Designing a nanobody against a cytochrome c oxidase subunit

The surface this nanobody covers is largely helical, with an aromatic patch bordered by charged side chains and a loop at the start of the chain nearby. It belongs to a cytochrome c oxidase subunit from Pancrustacea.

Target sequence: MSAYKLETAPFDPRFPNQNVTRYCYQSYIDFHRCQKKRGEDFAPCNYFQKVYKSMCPNAWVEKWDEQRDNGTFPGRI

Starting nanobody: QLQLVETGGGLVKPGGSLRLSCVVSGFTLEDYIMAWVRQAPGKELEWVSTIASFIDTEYYEDSVRGRFTISTDNAKNTLYLQMSSLKPEDTAVYYCARILYDSTTYGIGNDPWGQGTQVTVSS

The predicted pose of the binder on its target:
């Protein structure tokens, strides 16, 4: 068995309607938790970054980035 | 020398349970995102579950959510898949894998596969 590329995250952004918002939000949280805990150079965090950048509208990410900078982000990081 | 050894498969009736184990050597399991994948006869490889134990996060494919639980024992360098409420469509060879994701390596990397462990769910 040769190398297997997981081109889509386990939480495929094209899966519509019910879980897309949750998977987008959870992956955003997990990326930042990963970086906080393991540092910005810890490559496995990039998995979560690809997931949320694939699944989340840019406007949501921009809003959440602002909320984190302002200390008003509702998620646990 | 990287090695992944899957065990714990078997023949069970629908509704039954099994716990799969994957003993890892050659790397520290806690430092990586780990996954279970499966392949039914004549089918493509299917992702089942992923764990990032370093941030206490687990993900599941929709068809197994609520029935399967992925976990690790980092002291034993061992990955687990607790399967319950098994269905005939869960019949497959199950493999564990390390997920590598950076600019030159993506998804399941070039690690040698284990031989897998057969799970058969039949009346």
């Amino acid at each position: 068995m040769s190398a297997y590329k997981l081109e889509t995250a386990p939480f495929d952004p094209r899966f519509p309607n019910q879980n897309v918002t949750r998977y987008c939000y959870q992956s955003y949280i997990d990326f930042h938790r990963c970086q906080k805990k393991r540092g910005e150079d810890f490559a496995p965090c990039n998995y979560f970054q690809k997931v949320y950048k694939s699944m989340c509208p840019n406007a949501w990410v921009e809003k959440w980035d602002e909320q984190r900078d302002n200390g008003t982000f509702p998620g646990r990081i | 020398q990287l090695q992944l050894v899957e065990t714990g498969g078997g023949l069970v009736k629908p509704g039954g349970s099994l716990r799969l184990s994957c003993v890892v050597s050659g790397f520290t399991l806690e430092d990586y995102i780990m996954a279970w994948v499966r392949q039914a006869p004549g089918k493509e490889l299917e992702w089942v579950s992923t764990i990032a134990s370093f941030i206490d996060t687990e993900y599941y494919e929709d068809s197994v959510r609520g029935r399967f639980t992925i976990s690790t024992d980092n002291a034993k360098n061992t990955l687990y898949l607790q399967m319950s409420s098994l269905k005939p469509e869960d019949t497959a060879v199950y493999y564990c894998a390390r997920i590598l994701y950076d600019s030159t390596t993506y998804g399941i990397g070039n690690d040698p596969w284990g031989q897998g462990t057969q799970v058969t769910v039949s009346s």

All structures and outcomes here are computed predictions, and nothing is measured. Numbering runs sequentially along each chain, without an antibody scheme. Every change is in the binder, whose binding loops are CDR1, CDR2 and CDR3. Each mutant is built on and compared with the running best, initially the starting nanobody, and its changes carry forward only if it does better.

1. What does Tyr59Ile do in CDR2? It is expected to hurt binding. The tyrosine rests against target Phe11 and Phe48 and hydrogen bonds to Asp30. Isoleucine, shorter and branched near the backbone, may fit poorly, though the mutant cannot be placed reliably on the target.

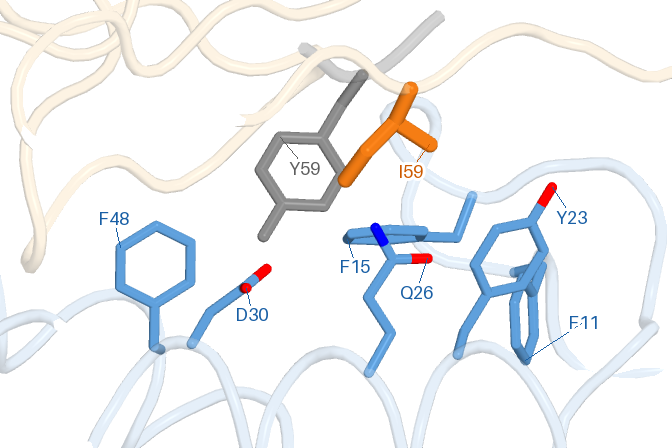
Tyr59Ile near target Phe11, Asp30 and Phe48, with the old side chain gray, the new one orange and target residues blue. In every panel, a dashed line is a polar contact in that particular model; some don't hold up in repeat predictions, and the text doesn't count them.

2. How does Thr57Lys + Asp102Val + Ile108Val fare? The trio is predicted to diminish binding, and its pose is uncertain. Binder Thr57 hydrogen bonds to target Arg33, which might repel a lysine, but either CDR3 change could also contribute.

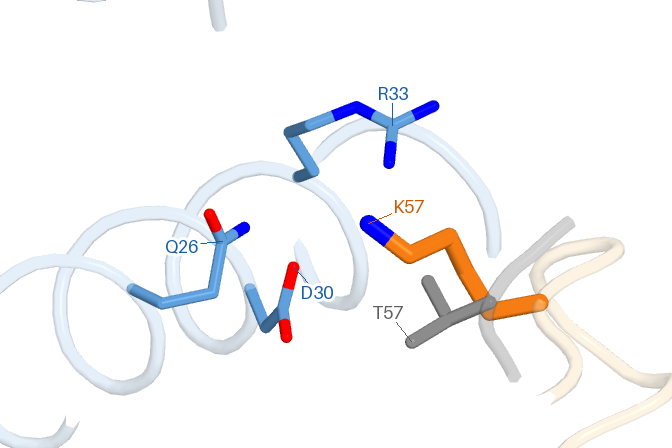
Thr57Lys beside target Gln26, Asp30 and Arg33.

3. What if CDR3 gains a charge through Gly107Glu? This is expected to help and becomes the running best. Glycine has no stable contact, and glutamate only grazes target Leu6. The pose shifts, however, and binder Thr57 gains a hydrogen bond to target Asp30, so the benefit may be indirect.

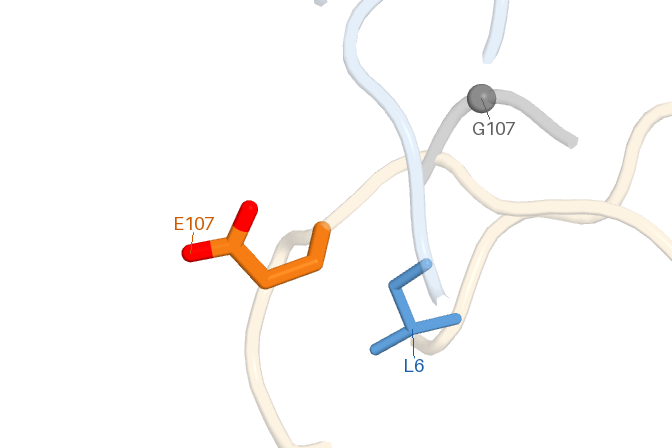
Gly107Glu near target Leu6, with the old binder overlaid on the new pose.

4. What comes of Tyr59Asn + Pro112Tyr? The pair is predicted to diminish binding. Asparagine hydrogen bonds to target Gln26 but gives up Asp30 and Phe48, while position 112 trades target Met1 and Tyr4 for Ala3. Either loss could matter.

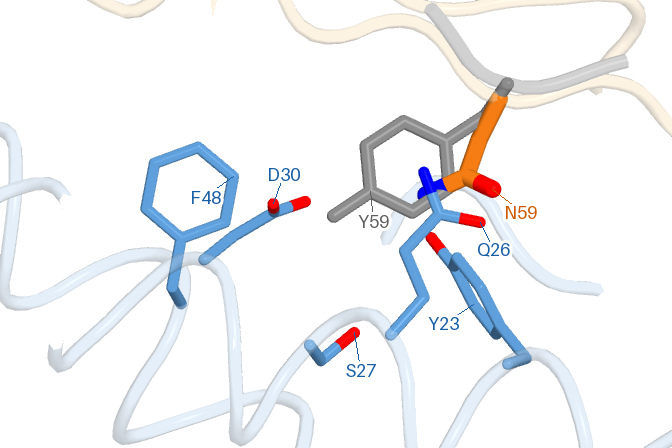
Tyr59Asn among target Tyr23, Gln26, Asp30 and Phe48.

5. How does CDR2 take Thr50Ile + Ile55Trp? These changes are expected to hurt badly, and no dependable pose emerges. Binder Thr50 has no stable contact, whereas Ile55 nestles among target Asp30, Arg33, Cys34 and Phe48. Tryptophan may be too bulky there, although it is not tested alone.

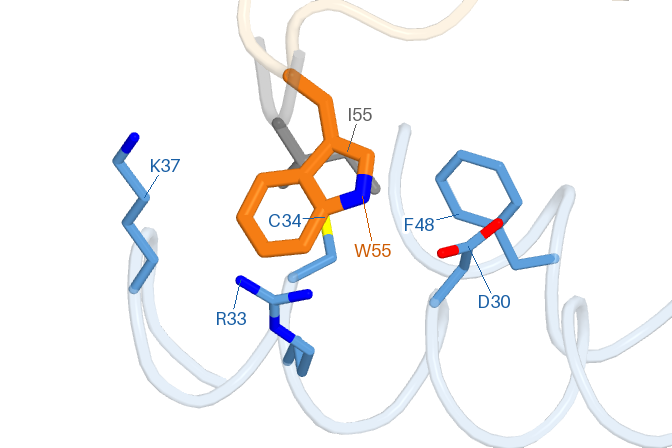
Ile55Trp among target Asp30, Arg33, Cys34 and Phe48.

6. Where does Tyr59Leu + Gly109Tyr lead? It is predicted to boost binding, and both changes are kept. Leucine retains packing against target Tyr23 and Gln26 but loses Phe48 and the Asp30 hydrogen bond. Binder Tyr109 finds no lasting partner, so the contacts leave the gain unexplained.

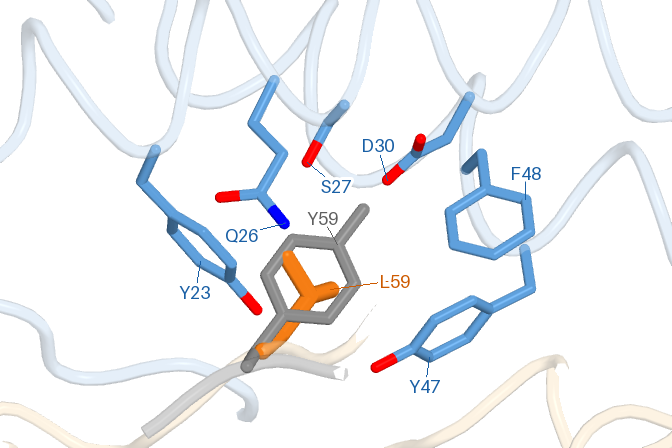
Tyr59Leu with target Tyr23, Gln26, Asp30 and Phe48.

7. What happens when Thr57Ser removes a methyl group? The change is expected to hurt. Serine keeps the hydrogen bond to target Asp30 but loses the one to Gln26, along with packing on Asp30 and Phe48. In this setting, the methyl may help seat CDR2.

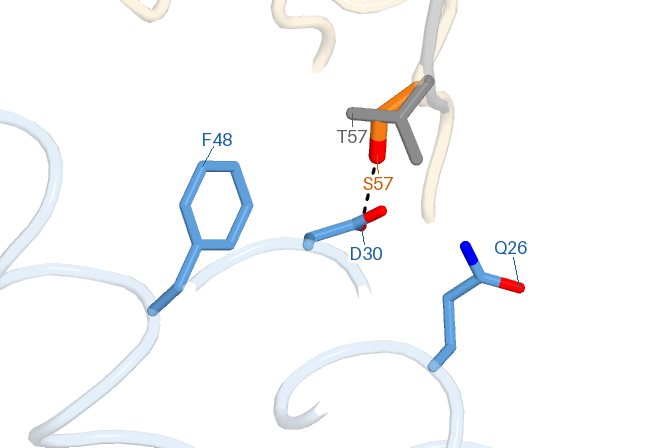
Thr57Ser near target Gln26, Asp30 and Phe48, with the old binder overlaid on the new pose.

8. Does Ile33Leu matter in CDR1? It is predicted to diminish binding. Both isomers touch target Pro44, Tyr47 and Phe48. Nearby, binder Phe54 gains contacts while Asp31 and Thr50 lose hydrogen bonds to target Arg38 and Tyr47, suggesting that the different branching acts through its neighbors.

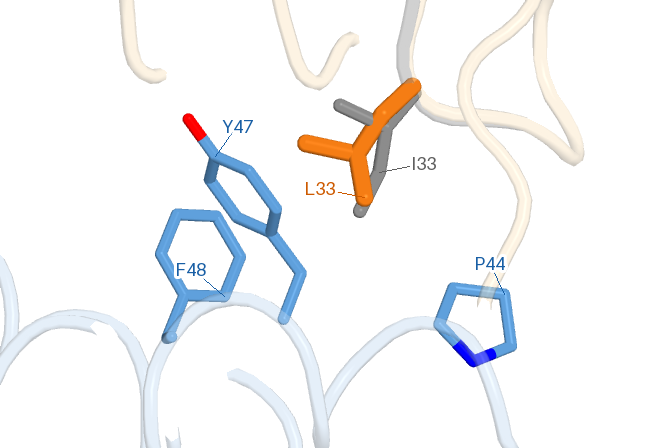
Ile33Leu in overlay against target Pro44, Tyr47 and Phe48.

9. What about Tyr106Asp in CDR3? It is expected to hurt. A backbone hydrogen bond to target Lys50 gives way to packing and a salt bridge, which looks attractive. Yet CDR1 loses contacts with target Arg38, Phe42 and Pro44, perhaps outweighing the gains here and at binder Phe54.

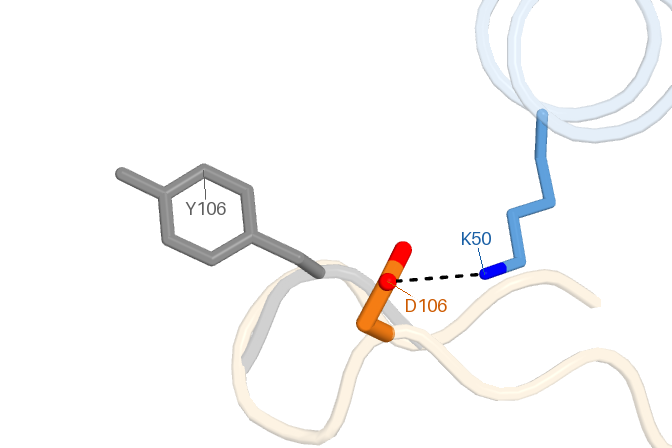
Tyr106Asp beside target Lys50.

10. How does Tyr32Asn play out in CDR1? This mutant is predicted to diminish binding. The tyrosine ring leans on target Phe42, and the smaller, polar asparagine makes no stable contact. Lost aromatic packing is a plausible cause.

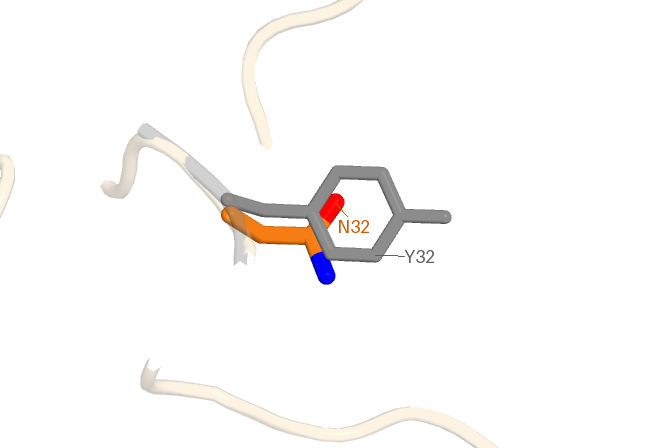
Tyr32Asn in overlay, with no target residue near enough to draw.

11. What results from combining Thr57Ser + Leu59Tyr + Tyr106Asp? Together they are expected to help, giving a new running best. The restored tyrosine reaches target Phe48 and Asp30, serine hydrogen bonds to target Gln26 and Asp30, and aspartate pairs with target Lys50. In CDR1, Asp31 gains a salt bridge to target Arg38, while binder Tyr32 leaves target Phe42. Two of these changes are setbacks alone, so their value apparently depends on their company.

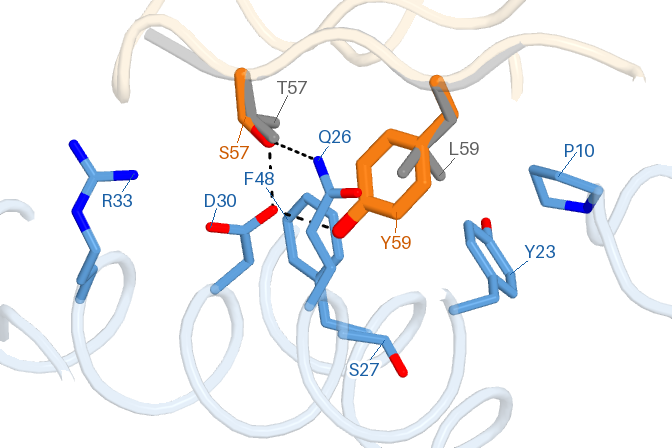
Leu59Tyr and Thr57Ser in overlay near target Gln26, Asp30 and Phe48.

12. What does Tyr32Asn do on this background? Now it is predicted to boost binding, and it carries forward. Neither side chain holds a target contact, so removing the ring no longer sacrifices packing. Binder Tyr101 regains target Tyr47, a possible indirect benefit, though binder Asp106 loses a backbone hydrogen bond.

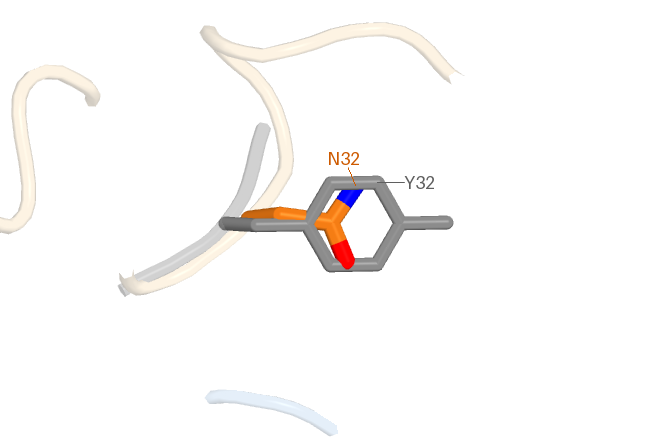
Tyr32Asn, with no target residue within drawing range.

13. What follows from Ile55Glu + Asp106Glu + Asn110Phe? They are predicted to diminish binding sharply. Binder Glu55 forms salt bridges with target Arg33 and Lys37, but brings its charge near Asp30 and the nonpolar Phe48. Position 106 loses its salt bridge to target Lys50. These costs may overwhelm the phenylalanine's new packing on target Tyr4 and Leu6.

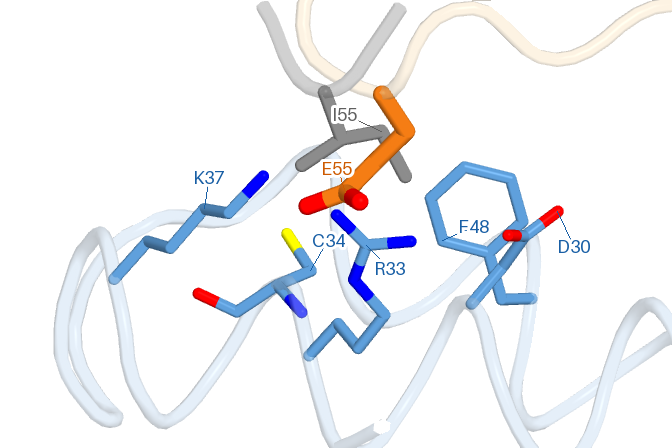
Ile55Glu among target Asp30, Arg33, Lys37 and Phe48.

14. How does Ser57Asp + Asp106Tyr + Tyr109Trp compare? It is expected to hurt greatly. Again an acid approaches target Asp30, now from position 57, and again the salt bridge to target Lys50 disappears. Position 109 moves from target Lys5 to Ala3. Poorer charge matching seems likely, but no single change can be blamed.

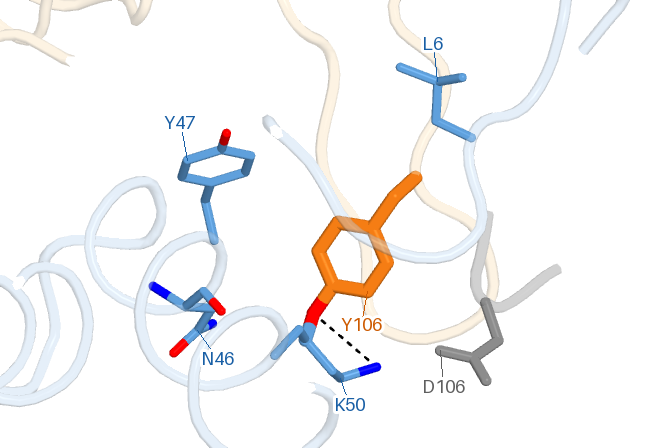
Asp106Tyr in overlay near target Asn46, Tyr47 and Lys50.

15. What is the effect of Tyr59Ser + Glu107Asp + Asn110Met? The set is predicted to diminish binding. Aspartate preserves the salt bridge to target Lys5, and methionine adds packing on target Tyr4 and Leu6. Suspicion therefore falls on the small serine, which bonds to target Gln26 but loses Asp30 and Phe48, though it is not tested separately.

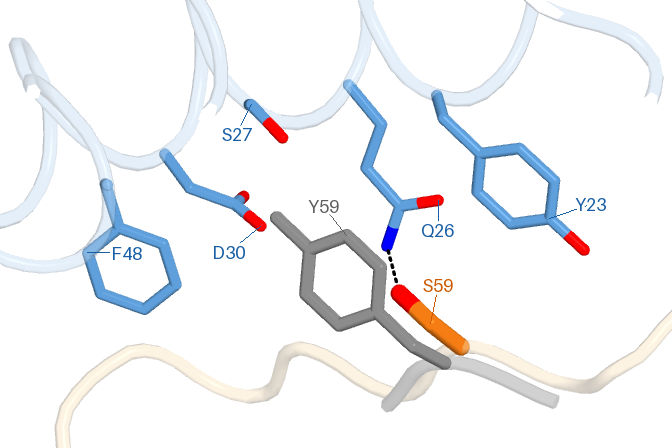
Tyr59Ser facing target Gln26, Asp30 and Phe48.

16. And Asn110Tyr on its own? Predicted binding is essentially unchanged, so the running best stays. Asparagine only brushes target Ala3, Tyr4 and Leu6, and the larger ring settles on no partner.

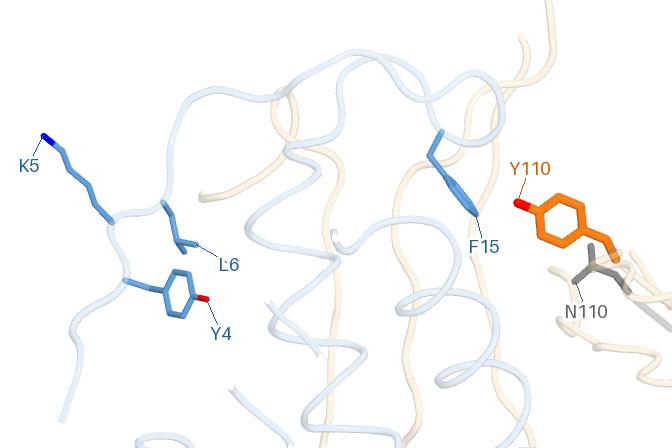
Asn110Tyr near target Tyr4, Lys5 and Leu6.

17. What does Phe54Ile + Ile108Leu + Asp111Glu bring? It is expected to hurt. The phenylalanine spans target Cys34, Phe42, Pro44 and Phe48, whereas isoleucine lies against Lys37 and Arg38. Position 108 keeps its partners and position 111 has little to lose, so leaving the nonpolar patch is a plausible, unproven cause.

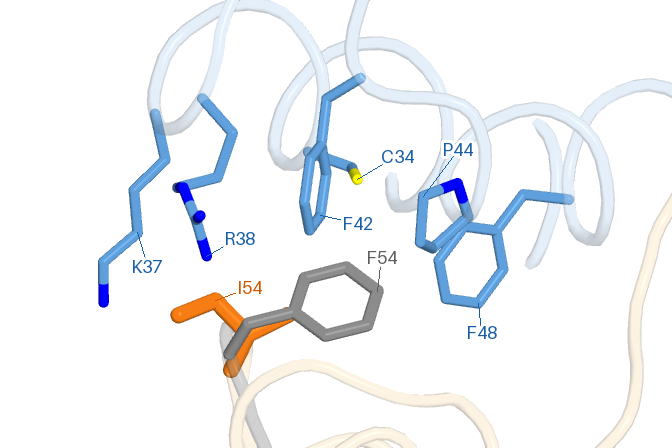
Phe54Ile with target Cys34, Lys37, Arg38, Phe42 and Phe48.

18. What if Ile55Val shortens a CDR2 side chain? It is expected neither to help nor to hurt, and isoleucine stays. Valine touches the same target residues and keeps the backbone hydrogen bond to target Arg33, suggesting that a compact nonpolar group suffices.

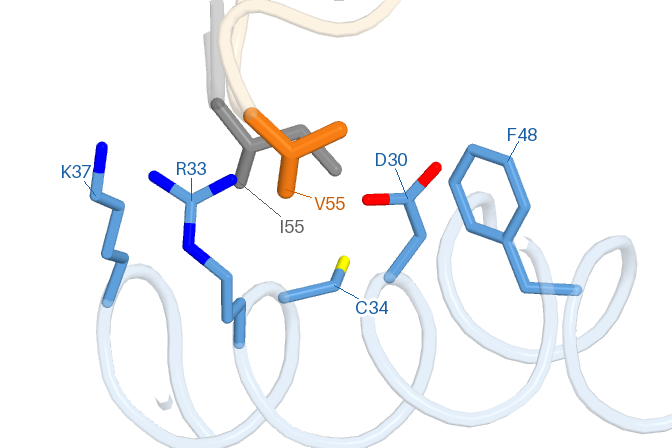
Ile55Val among target Asp30, Arg33, Cys34 and Phe48.

The overall best is mutant 12, which differs from the start by Tyr32Asn + Thr57Ser + Tyr106Asp + Gly107Glu + Gly109Tyr. Its interface is modelled with confidence, and it is predicted to bind far better than the starting nanobody.

Final sequence: QLQLVETGGGLVKPGGSLRLSCVVSGFTLEDNIMAWVRQAPGKELEWVSTIASFIDSEYYEDSVRGRFTISTDNAKNTLYLQMSSLKPEDTAVYYCARILYDSTTDEIYNDPWGQGTQVTVSS

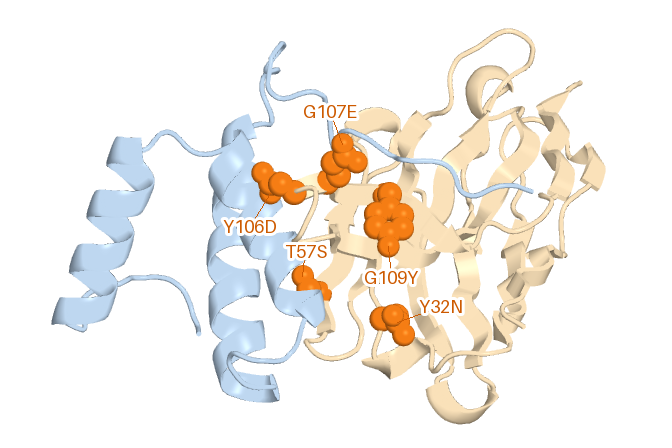
The final complex, with the target pale blue, the binder pale orange and side chains that differ from the start as orange spheres.

The predictions favor a binder that covers target Tyr47, Phe48 and their neighbors with well-fitted nonpolar groups: isoleucine at binder position 33, phenylalanine at 54, and isoleucine or valine at 55, supported by Ile99, Tyr101 and Ile108 in CDR3. Target Gln26 and Asp30 suit neutral hydrogen bond donors, here binder Ser57 with Tyr59, although Thr57 with Leu59 also serves in an earlier design.

Around that core, the favored design pairs binder Asp31, Asp62, Asp106 and Glu107 with target Arg38, Arg22, Lys50 and Lys5, respectively, while framework Leu45, Trp47 and Trp113 cover the target's opening loop. The predictions, often from combined changes, argue against acids at binder positions 55 and 57, lysine at 57, great bulk at 55, and isoleucine or small polar residues at 59. Preferences at binder positions 32, 57 and 106 depend on the surrounding sequence, so these are best judged together with the rest of the interface.